The target was an Inhibitor I9 domain-containing protein from Suillus.

Target sequence, possibly a single domain of the protein: MPKFIVSLQSGADYEATTREIKKQGGSIVDDSMKIIGMITVQMSDEGASSLKSLSSDIISVEPDQEVTIQAA

Starting nanobody, numbered sequentially along the chain: EVQLVESGGGLVQPGGSLTLSCAASGFTLSGYTNAWYRQAPGKKRELVAGIFRDGSRAYADSVKGRFTISRDNAKNSVYLQMNSLRAEDTAVYYCAAILIDTVLHRLLEYWGQGTLVTVSS

Computed backbone of the complex, before any changes:
Amino acid sequence: MPKFIVSLQSGADYEATTREIKKQGGSIVDDSMKIIGMITVQMSDEGASSLKSLSSDIISVEPDQEVTIQAA
Amino acid sequence: EVQLVESGGGLVQPGGSLTLSCAASGFTLSGYTNAWYRQAPGKKRELVAGIFRDGSRAYADSVKGRFTISRDNAKNSVYLQMNSLRAEDTAVYYCAAILIDTVLHRLLEYWGQGTLVTVSS
Repeated sequence: MPKFIVSLQSGADYEATTREIKKQGGSIVDDSMKIIGMITVQMSDEGASSLKSLSSDIISVEPDQEVTIQAA
Repeated sequence: EVQLVESGGGLVQPGGSLTLSCAASGFTLSGYTNAWYRQAPGKKRELVAGIFRDGSRAYADSVKGRFTISRDNAKNSVYLQMNSLRAEDTAVYYCAAILIDTVLHRLLEYWGQGTLVTVSS
């Protein structure tokens, strides 16, 4: 499953957010940056795309992968 | 060139205080989330304090009430005031600037070289 970086607002409810991620079939793979509102999750593309609409504390959900410059 | 330089580390007795500084050059520090990490010998690096782009601050439970992060935009610098220091605070302290780059779809991180803080009775 792909990994995503989930960005949260300052003061976000971390426990509620992680519950929603797990309900969408995701897992928390790195929470070392959670106090600055960044967590790494592993979940399907479909699950990740729904996260922003399911939690008002989520600012963005971005793929956690190295950018490969192959075309452009 | 992009650079973060920490300073202010040293040897201090338990209960003492120390102020760490981190000066940025080559980029504007307030455009990023700024953070202090530490790494004790034989342990994983841990995040101890952060200051968001909007100025909100957050702390690890282990340092709440003892450490204060601040930012001076005119000096393009971030600081960590450490009070009531304990032996377990002994570590190399790193300054970081962190941003999610939505164009490159990746986390951008700039790191300093670290400054050693030793708390010894």

All structures and changes in binding described here came from computation, not from experiment.

The first mutant combined F52I in the binder's CDR2 with R106P in CDR3, and it was predicted to destabilize the complex. It traded an aromatic ring for a branched chain and a flexible, charged residue for a rigid one. Neither it nor the starting nanobody could be placed reliably on the target, so no contacts explained the loss. The starting sequence remained the working design.

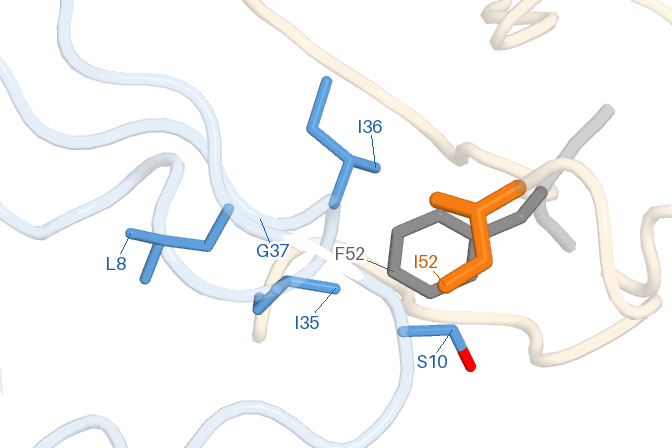
F52I near target Ser10 and Ile35 to Gly37, with the old side chain in gray, the new one in orange and target residues in blue. The close-ups each come from a single predicted structure, whose polar contacts are dashed; the text counts only contacts that most of the models share.

Y59F in CDR2 and L104I in CDR3 left the predicted stability about where it was. Both substitutions were conservative, one removing a hydroxyl and the other moving a branch point. The binding mode was still uncertain, and neither was kept.

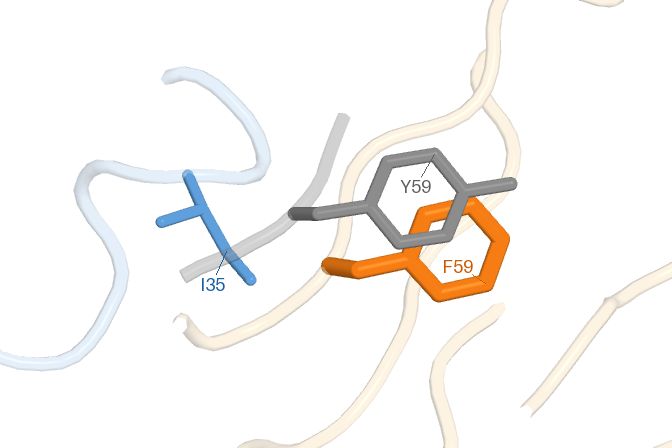
Y59F with target Ile35.

H105R and R106L, neighbors in CDR3, were together predicted to destabilize the complex. In effect they shifted an arginine back one position and left a hydrophobic residue in its place. There was no dependable model of the interface to say why this hurt, and the mutant was dropped.

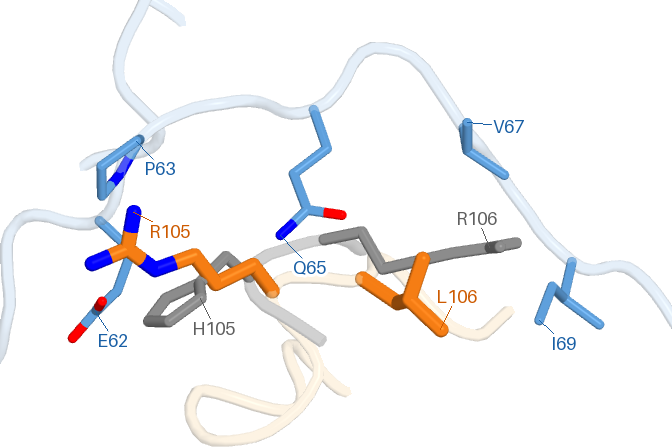
H105R and R106L with target Glu62, Pro63, Gln65 and Val67.

With F52R and D54L, both in CDR2, the prediction was again a less stable complex. Adding an arginine and removing an aspartate made the loop more positive, but its position on the target was unresolved and the cause remained open. The working design stayed as it was.

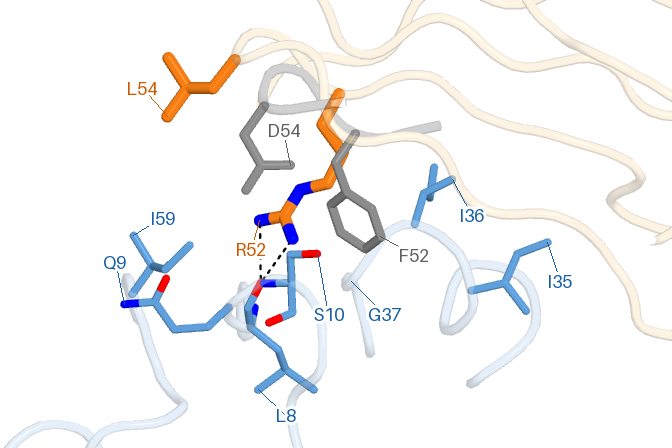
F52R and D54L with target Leu8 to Ser10 and Ile35 to Gly37.

F52Y and A58G, also in CDR2, were predicted to stabilize the complex, and the nanobody now settled into a well-defined orientation. Its Tyr52 lay against target Ser10, Ile35, Ile36 and Gly37 and hydrogen-bonded to the backbone of Ile35 and Gly37. Tyrosine suits such a loop surface, since its ring can cover nonpolar atoms while its hydroxyl, which phenylalanine lacks, satisfies exposed peptide groups. Binder Gly58 only grazed target Ile35. That made the tyrosine the likelier contributor, but the two substitutions came together, and both entered the working design.

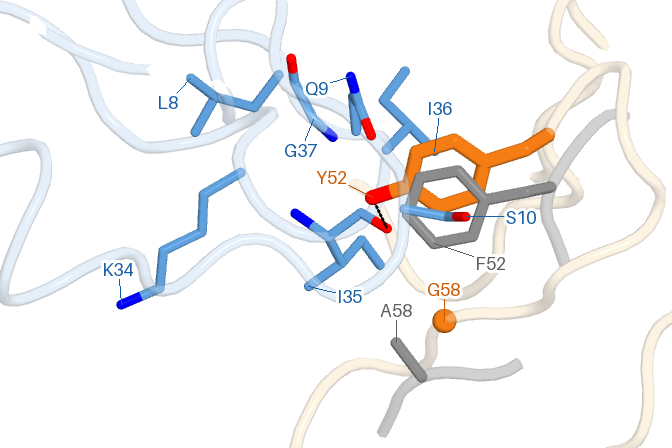
F52Y and A58G with target Ser10, Ile35, Ile36 and Gly37.

G50I, at the start of CDR2, was predicted to destabilize the complex severely. The glycine had sat just within reach of target Ile35 and Ile36, and with isoleucine there the binder no longer docked convincingly. Probably the absence of a side chain left room for the target's loop. Gly50 was retained.

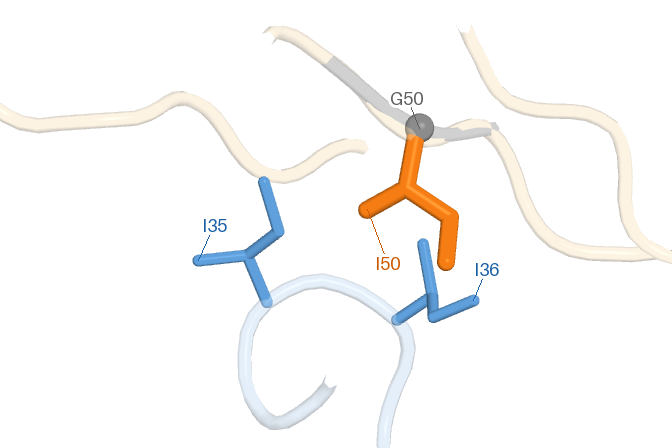
G50I laid onto the working design's pose, beside target Ile35 and Ile36.

The CDR2 pair S56R and Y59N also caused a large predicted destabilization and was discarded. Binder Ser56 had hydrogen-bonded to target Ser10, and binder Tyr59 had brushed target Ile35, whereas the mutant had no reliable placement. An arginine may have been too long to reproduce the serine's short polar contact, though the loss of the tyrosine ring could have mattered as well.

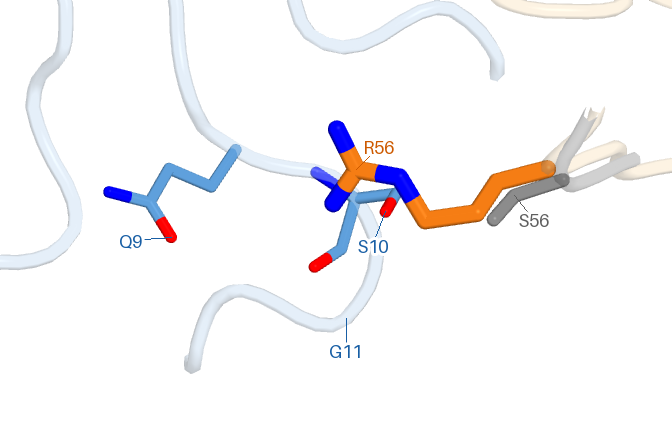
S56R superimposed on the working design's pose, with target Gln9, Ser10 and Gly11.

H105R on its own made no appreciable difference to predicted stability. The CDR3 histidine had rested against target Glu62 and Pro63, with a hydrogen bond to the glutamate. Arginine touched the same two residues and formed a salt bridge instead. One polar interaction apparently replaced another of similar worth, and the working design kept His105.

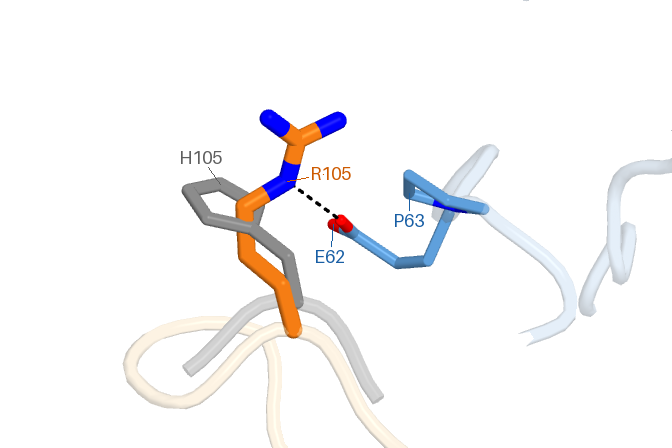
H105R with target Glu62 and Pro63.

Y52V with S56T in CDR2 was predicted to destabilize the complex and was not adopted. The mutant's orientation was uncertain, so its contacts could not be read. Valine, however, has neither the reach to span target Ser10 and the Ile35 to Gly37 loop nor a hydroxyl to offer that loop's backbone, which made it a more plausible cause than the modest change at binder position 56.

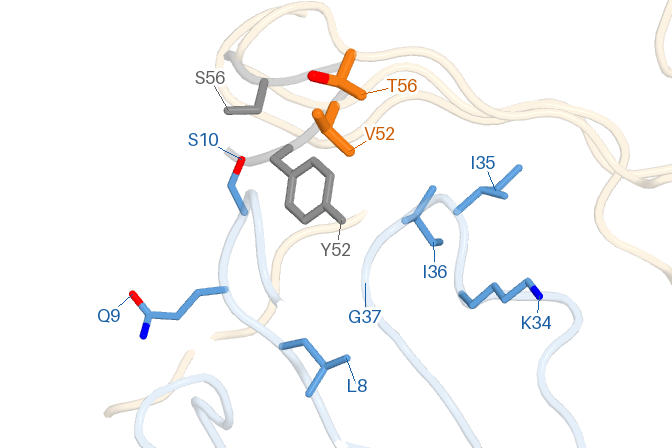
Y52V and S56T with target Ser10 and Lys34 to Gly37.

Pairing S56T with G58A was essentially neutral in the prediction. Binder Thr56 preserved the hydrogen bond to target Ser10 and added some packing there, while the restored alanine made fuller contact with target Ile35 than glycine had. Unless the two effects cancelled, both positions tolerated an extra methyl group, which pointed to position 52 as the main source of the earlier gain and of the preceding loss. The working design kept Ser56 and Gly58.

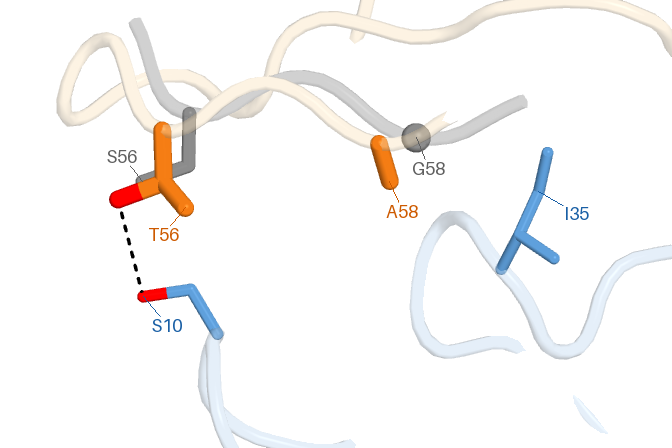
S56T and G58A with target Ser10 and Ile35.

I98T and Y110D, at opposite ends of CDR3, were predicted to destabilize the complex greatly. Binder Ile98 had nestled against target Met33 and Met38, and binder Tyr110 had lightly touched target Ile69. After the substitutions, no clear binding mode remained. Both put polar groups where the target offered hydrophobic side chains, a likely penalty that could not be divided between them. Neither was kept.

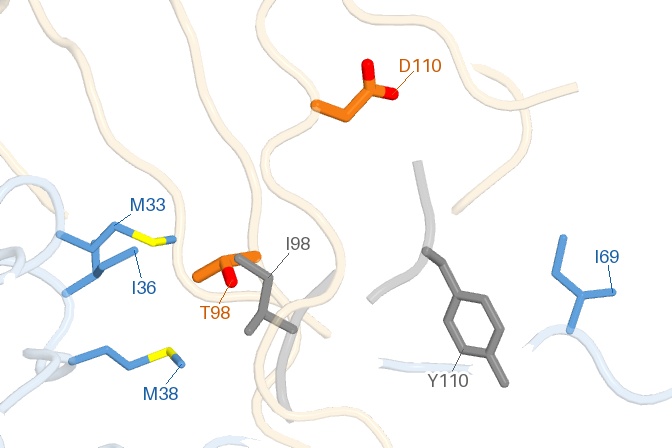
I98T and Y110D with target Met33, Ile36, Met38 and Ile69.

E109K, a charge reversal in CDR3, was predicted to stabilize the complex greatly. The glutamate had made only glancing contact with target Val67, Thr68 and Ile69. Lysine formed a salt bridge with target Glu66, and its main chain hydrogen-bonded to that of Val67 and Ile69. The pairing spread along this target strand: binder Leu107 gained a backbone hydrogen bond with Gln65 and packing against Glu66, and the binder's framework Leu4 gained a backbone hydrogen bond with Ala71.

Replacing repulsion from Glu66 with attraction probably let CDR3 close up against the strand, as in a shared β-sheet. Binder Tyr52 did lose its hydrogen bond to target Ile35, and binder Ile98 its contact with target Met33, but the gains appeared to outweigh these. Lys109 joined the working design.

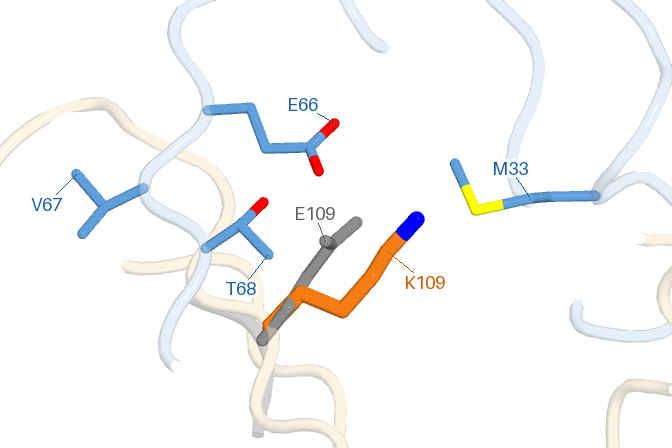
E109K with target Met33, Glu66, Val67 and Thr68.

For L107Y, in the same stretch of CDR3, the prediction was a marked destabilization. The leucine had lain against target Ile5 and Glu66 while pairing with the backbone of Gln65 and Val67. Tyrosine preserved all this, and added contact with Gln65 and a hydrogen bond to Glu66, so the local interactions did not explain the result. Farther along, however, binder Leu4 lost both its hydrogen bond and its packing with target Ala71, and binder Tyr110 lost its packing there too. The larger ring may have shifted the binder enough to loosen that end of the strand. Leu107 stayed.

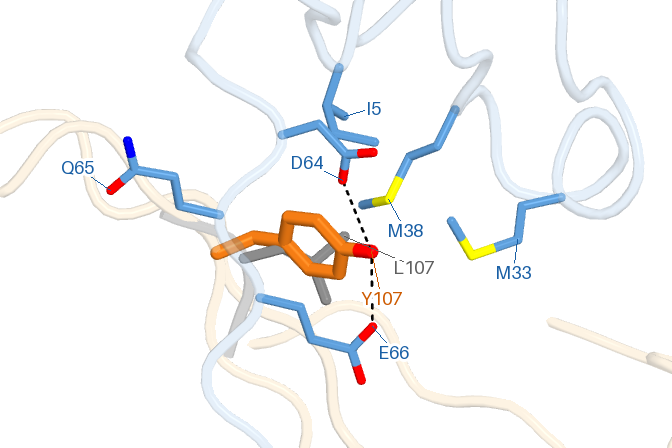
L107Y with target Ile5, Met38, Gln65 and Glu66.

Y52W and G58W put two tryptophans into CDR2 and were predicted to destabilize the complex sharply. Binder Tyr52 had covered target Ser10, Ile36 and Gly37 and bonded to the Gly37 backbone, while binder Gly58 had just reached target Ile35. The mutant could not be positioned with confidence. Crowding at either site or loss of the hydroxyl could have been responsible, and the pair was set aside.

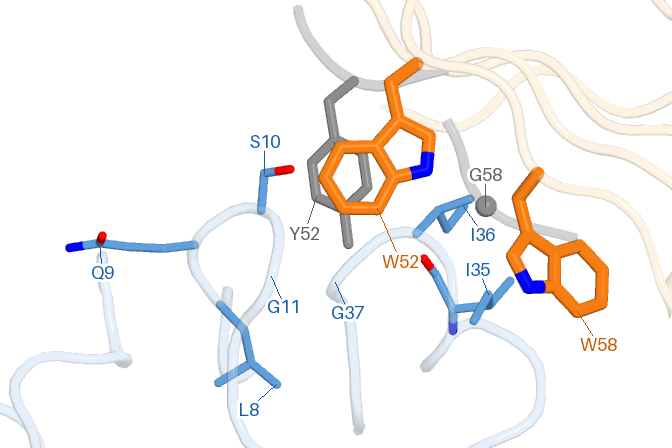
Y52W and G58W with target Leu8 to Gly11 and Ile35 to Gly37.

T33A in CDR1, combined with S56R in CDR2, gave a far less stable predicted complex. Binder Thr33 had packed against target Ile36, whereas alanine only skimmed Ile36 and Met38. Binder Arg56 leaned on target Ser10 without the serine's hydrogen bond. The binder also seemed to shift: its Tyr52 picked up contacts with target Gln9 and Ile35 but lost the bond to Gly37, and its Gln3 reached target Ala72 while the Leu4 hydrogen bond and Tyr110 packing with target Ala71 disappeared. The new contacts were apparently poor compensation, and neither substitution was carried forward.

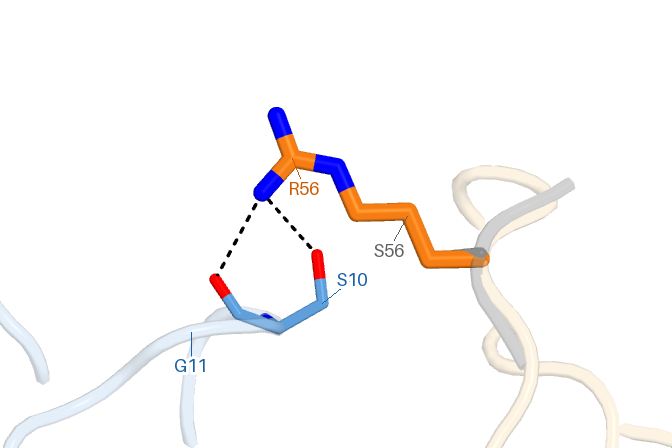
S56R with target Ser10 and Gly11.

H105R and R106L were then made together in the current working design, where they were predicted to stabilize the complex. Binder Arg105 stayed against target Glu62 and Pro63, exchanging the histidine's hydrogen bond for a salt bridge to Glu62. Binder Leu106 touched target Gln65 and Val67 just as the arginine had, and may have been a better nonpolar partner for the valine. The earlier neutral result for H105R hinted that the leucine or the combination mattered, though that test preceded Lys109. This same pair had been unfavorable in the starting nanobody, so its benefit probably depended on CDR3 already being seated. Both substitutions were kept.

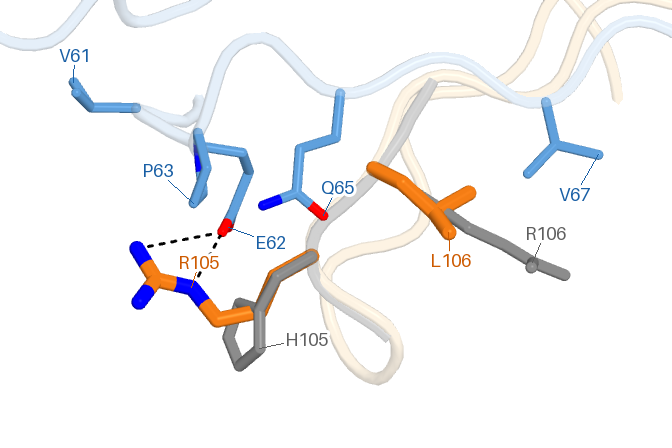
H105R and R106L with target Val61 to Pro63, Gln65 and Val67.

G50L in CDR2 and I100T in CDR3 were predicted to destabilize the complex strongly, and the defined binding mode was lost. Leucine, like isoleucine before it, probably crowded target Ile35 and Ile36, which the glycine had scarcely touched. Threonine also offered less hydrophobic surface where binder Ile100 had met target Ile5, Met38 and Glu62. Either could have done the damage, and the mutant was rejected.

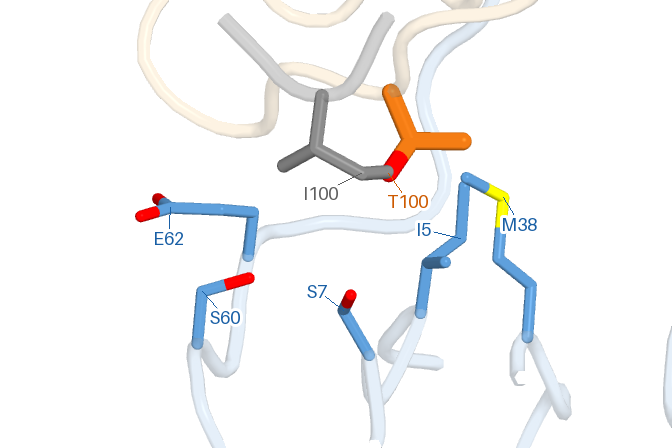
I100T laid onto the working design's pose, with target Ile5, Ser7, Met38, Ser60 and Glu62.

The best design carried F52Y, A58G, H105R, R106L and E109K, and it was predicted to form a far more stable complex than the starting nanobody, with a confidently modelled interface.

Final sequence: EVQLVESGGGLVQPGGSLTLSCAASGFTLSGYTNAWYRQAPGKKRELVAGIYRDGSRGYADSVKGRFTISRDNAKNSVYLQMNSLRAEDTAVYYCAAILIDTVLRLLLKYWGQGTLVTVSS

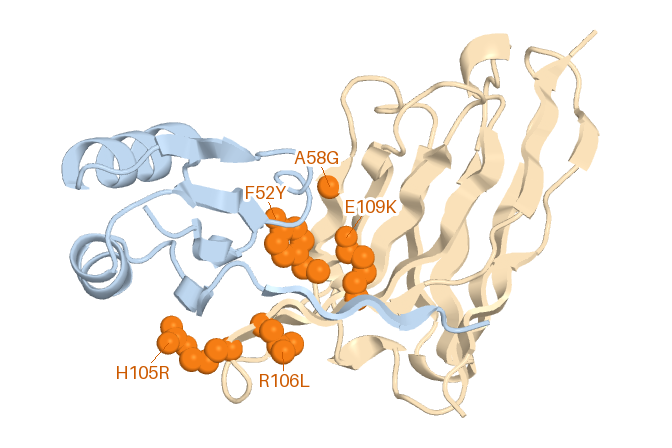
The whole final complex, with the target in pale blue, the binder in pale orange and the side chains that differ from the start as orange spheres.

Above all, the predictions favored a binder that paired its backbone with the target from Gln65 to Ala71, through CDR3 Leu107 and Lys109 and framework Trp111 and Leu4. They favored positive side chains opposite the target's glutamates, clearly for Lys109 facing Glu66 and more tentatively for Arg105 facing Glu62, which helped only alongside Leu106. Hydrophobic binder residues filled in around this pairing, with Ile98 and Ile100 on target Met38, Leu107 on target Ile5, and Leu106, Leu108 and Tyr110 along target Val67 and Ile69. Against the target's loops, the preferred arrangement was binder Tyr52 bonding to the Gly37 backbone, a small hydroxyl-bearing residue at 56 for Ser10, Thr33 against Ile36, glycine at 50, and glycine or alanine at 58.

The clearest things to avoid in the binder were a negative charge at 109, a bulky side chain at 50 and tyrosine at 107. The predictions also argued against polar replacements at 98, 100 and 110, arginine at 56, and giving up the tyrosine at 52, although each of those was seen only alongside a second substitution.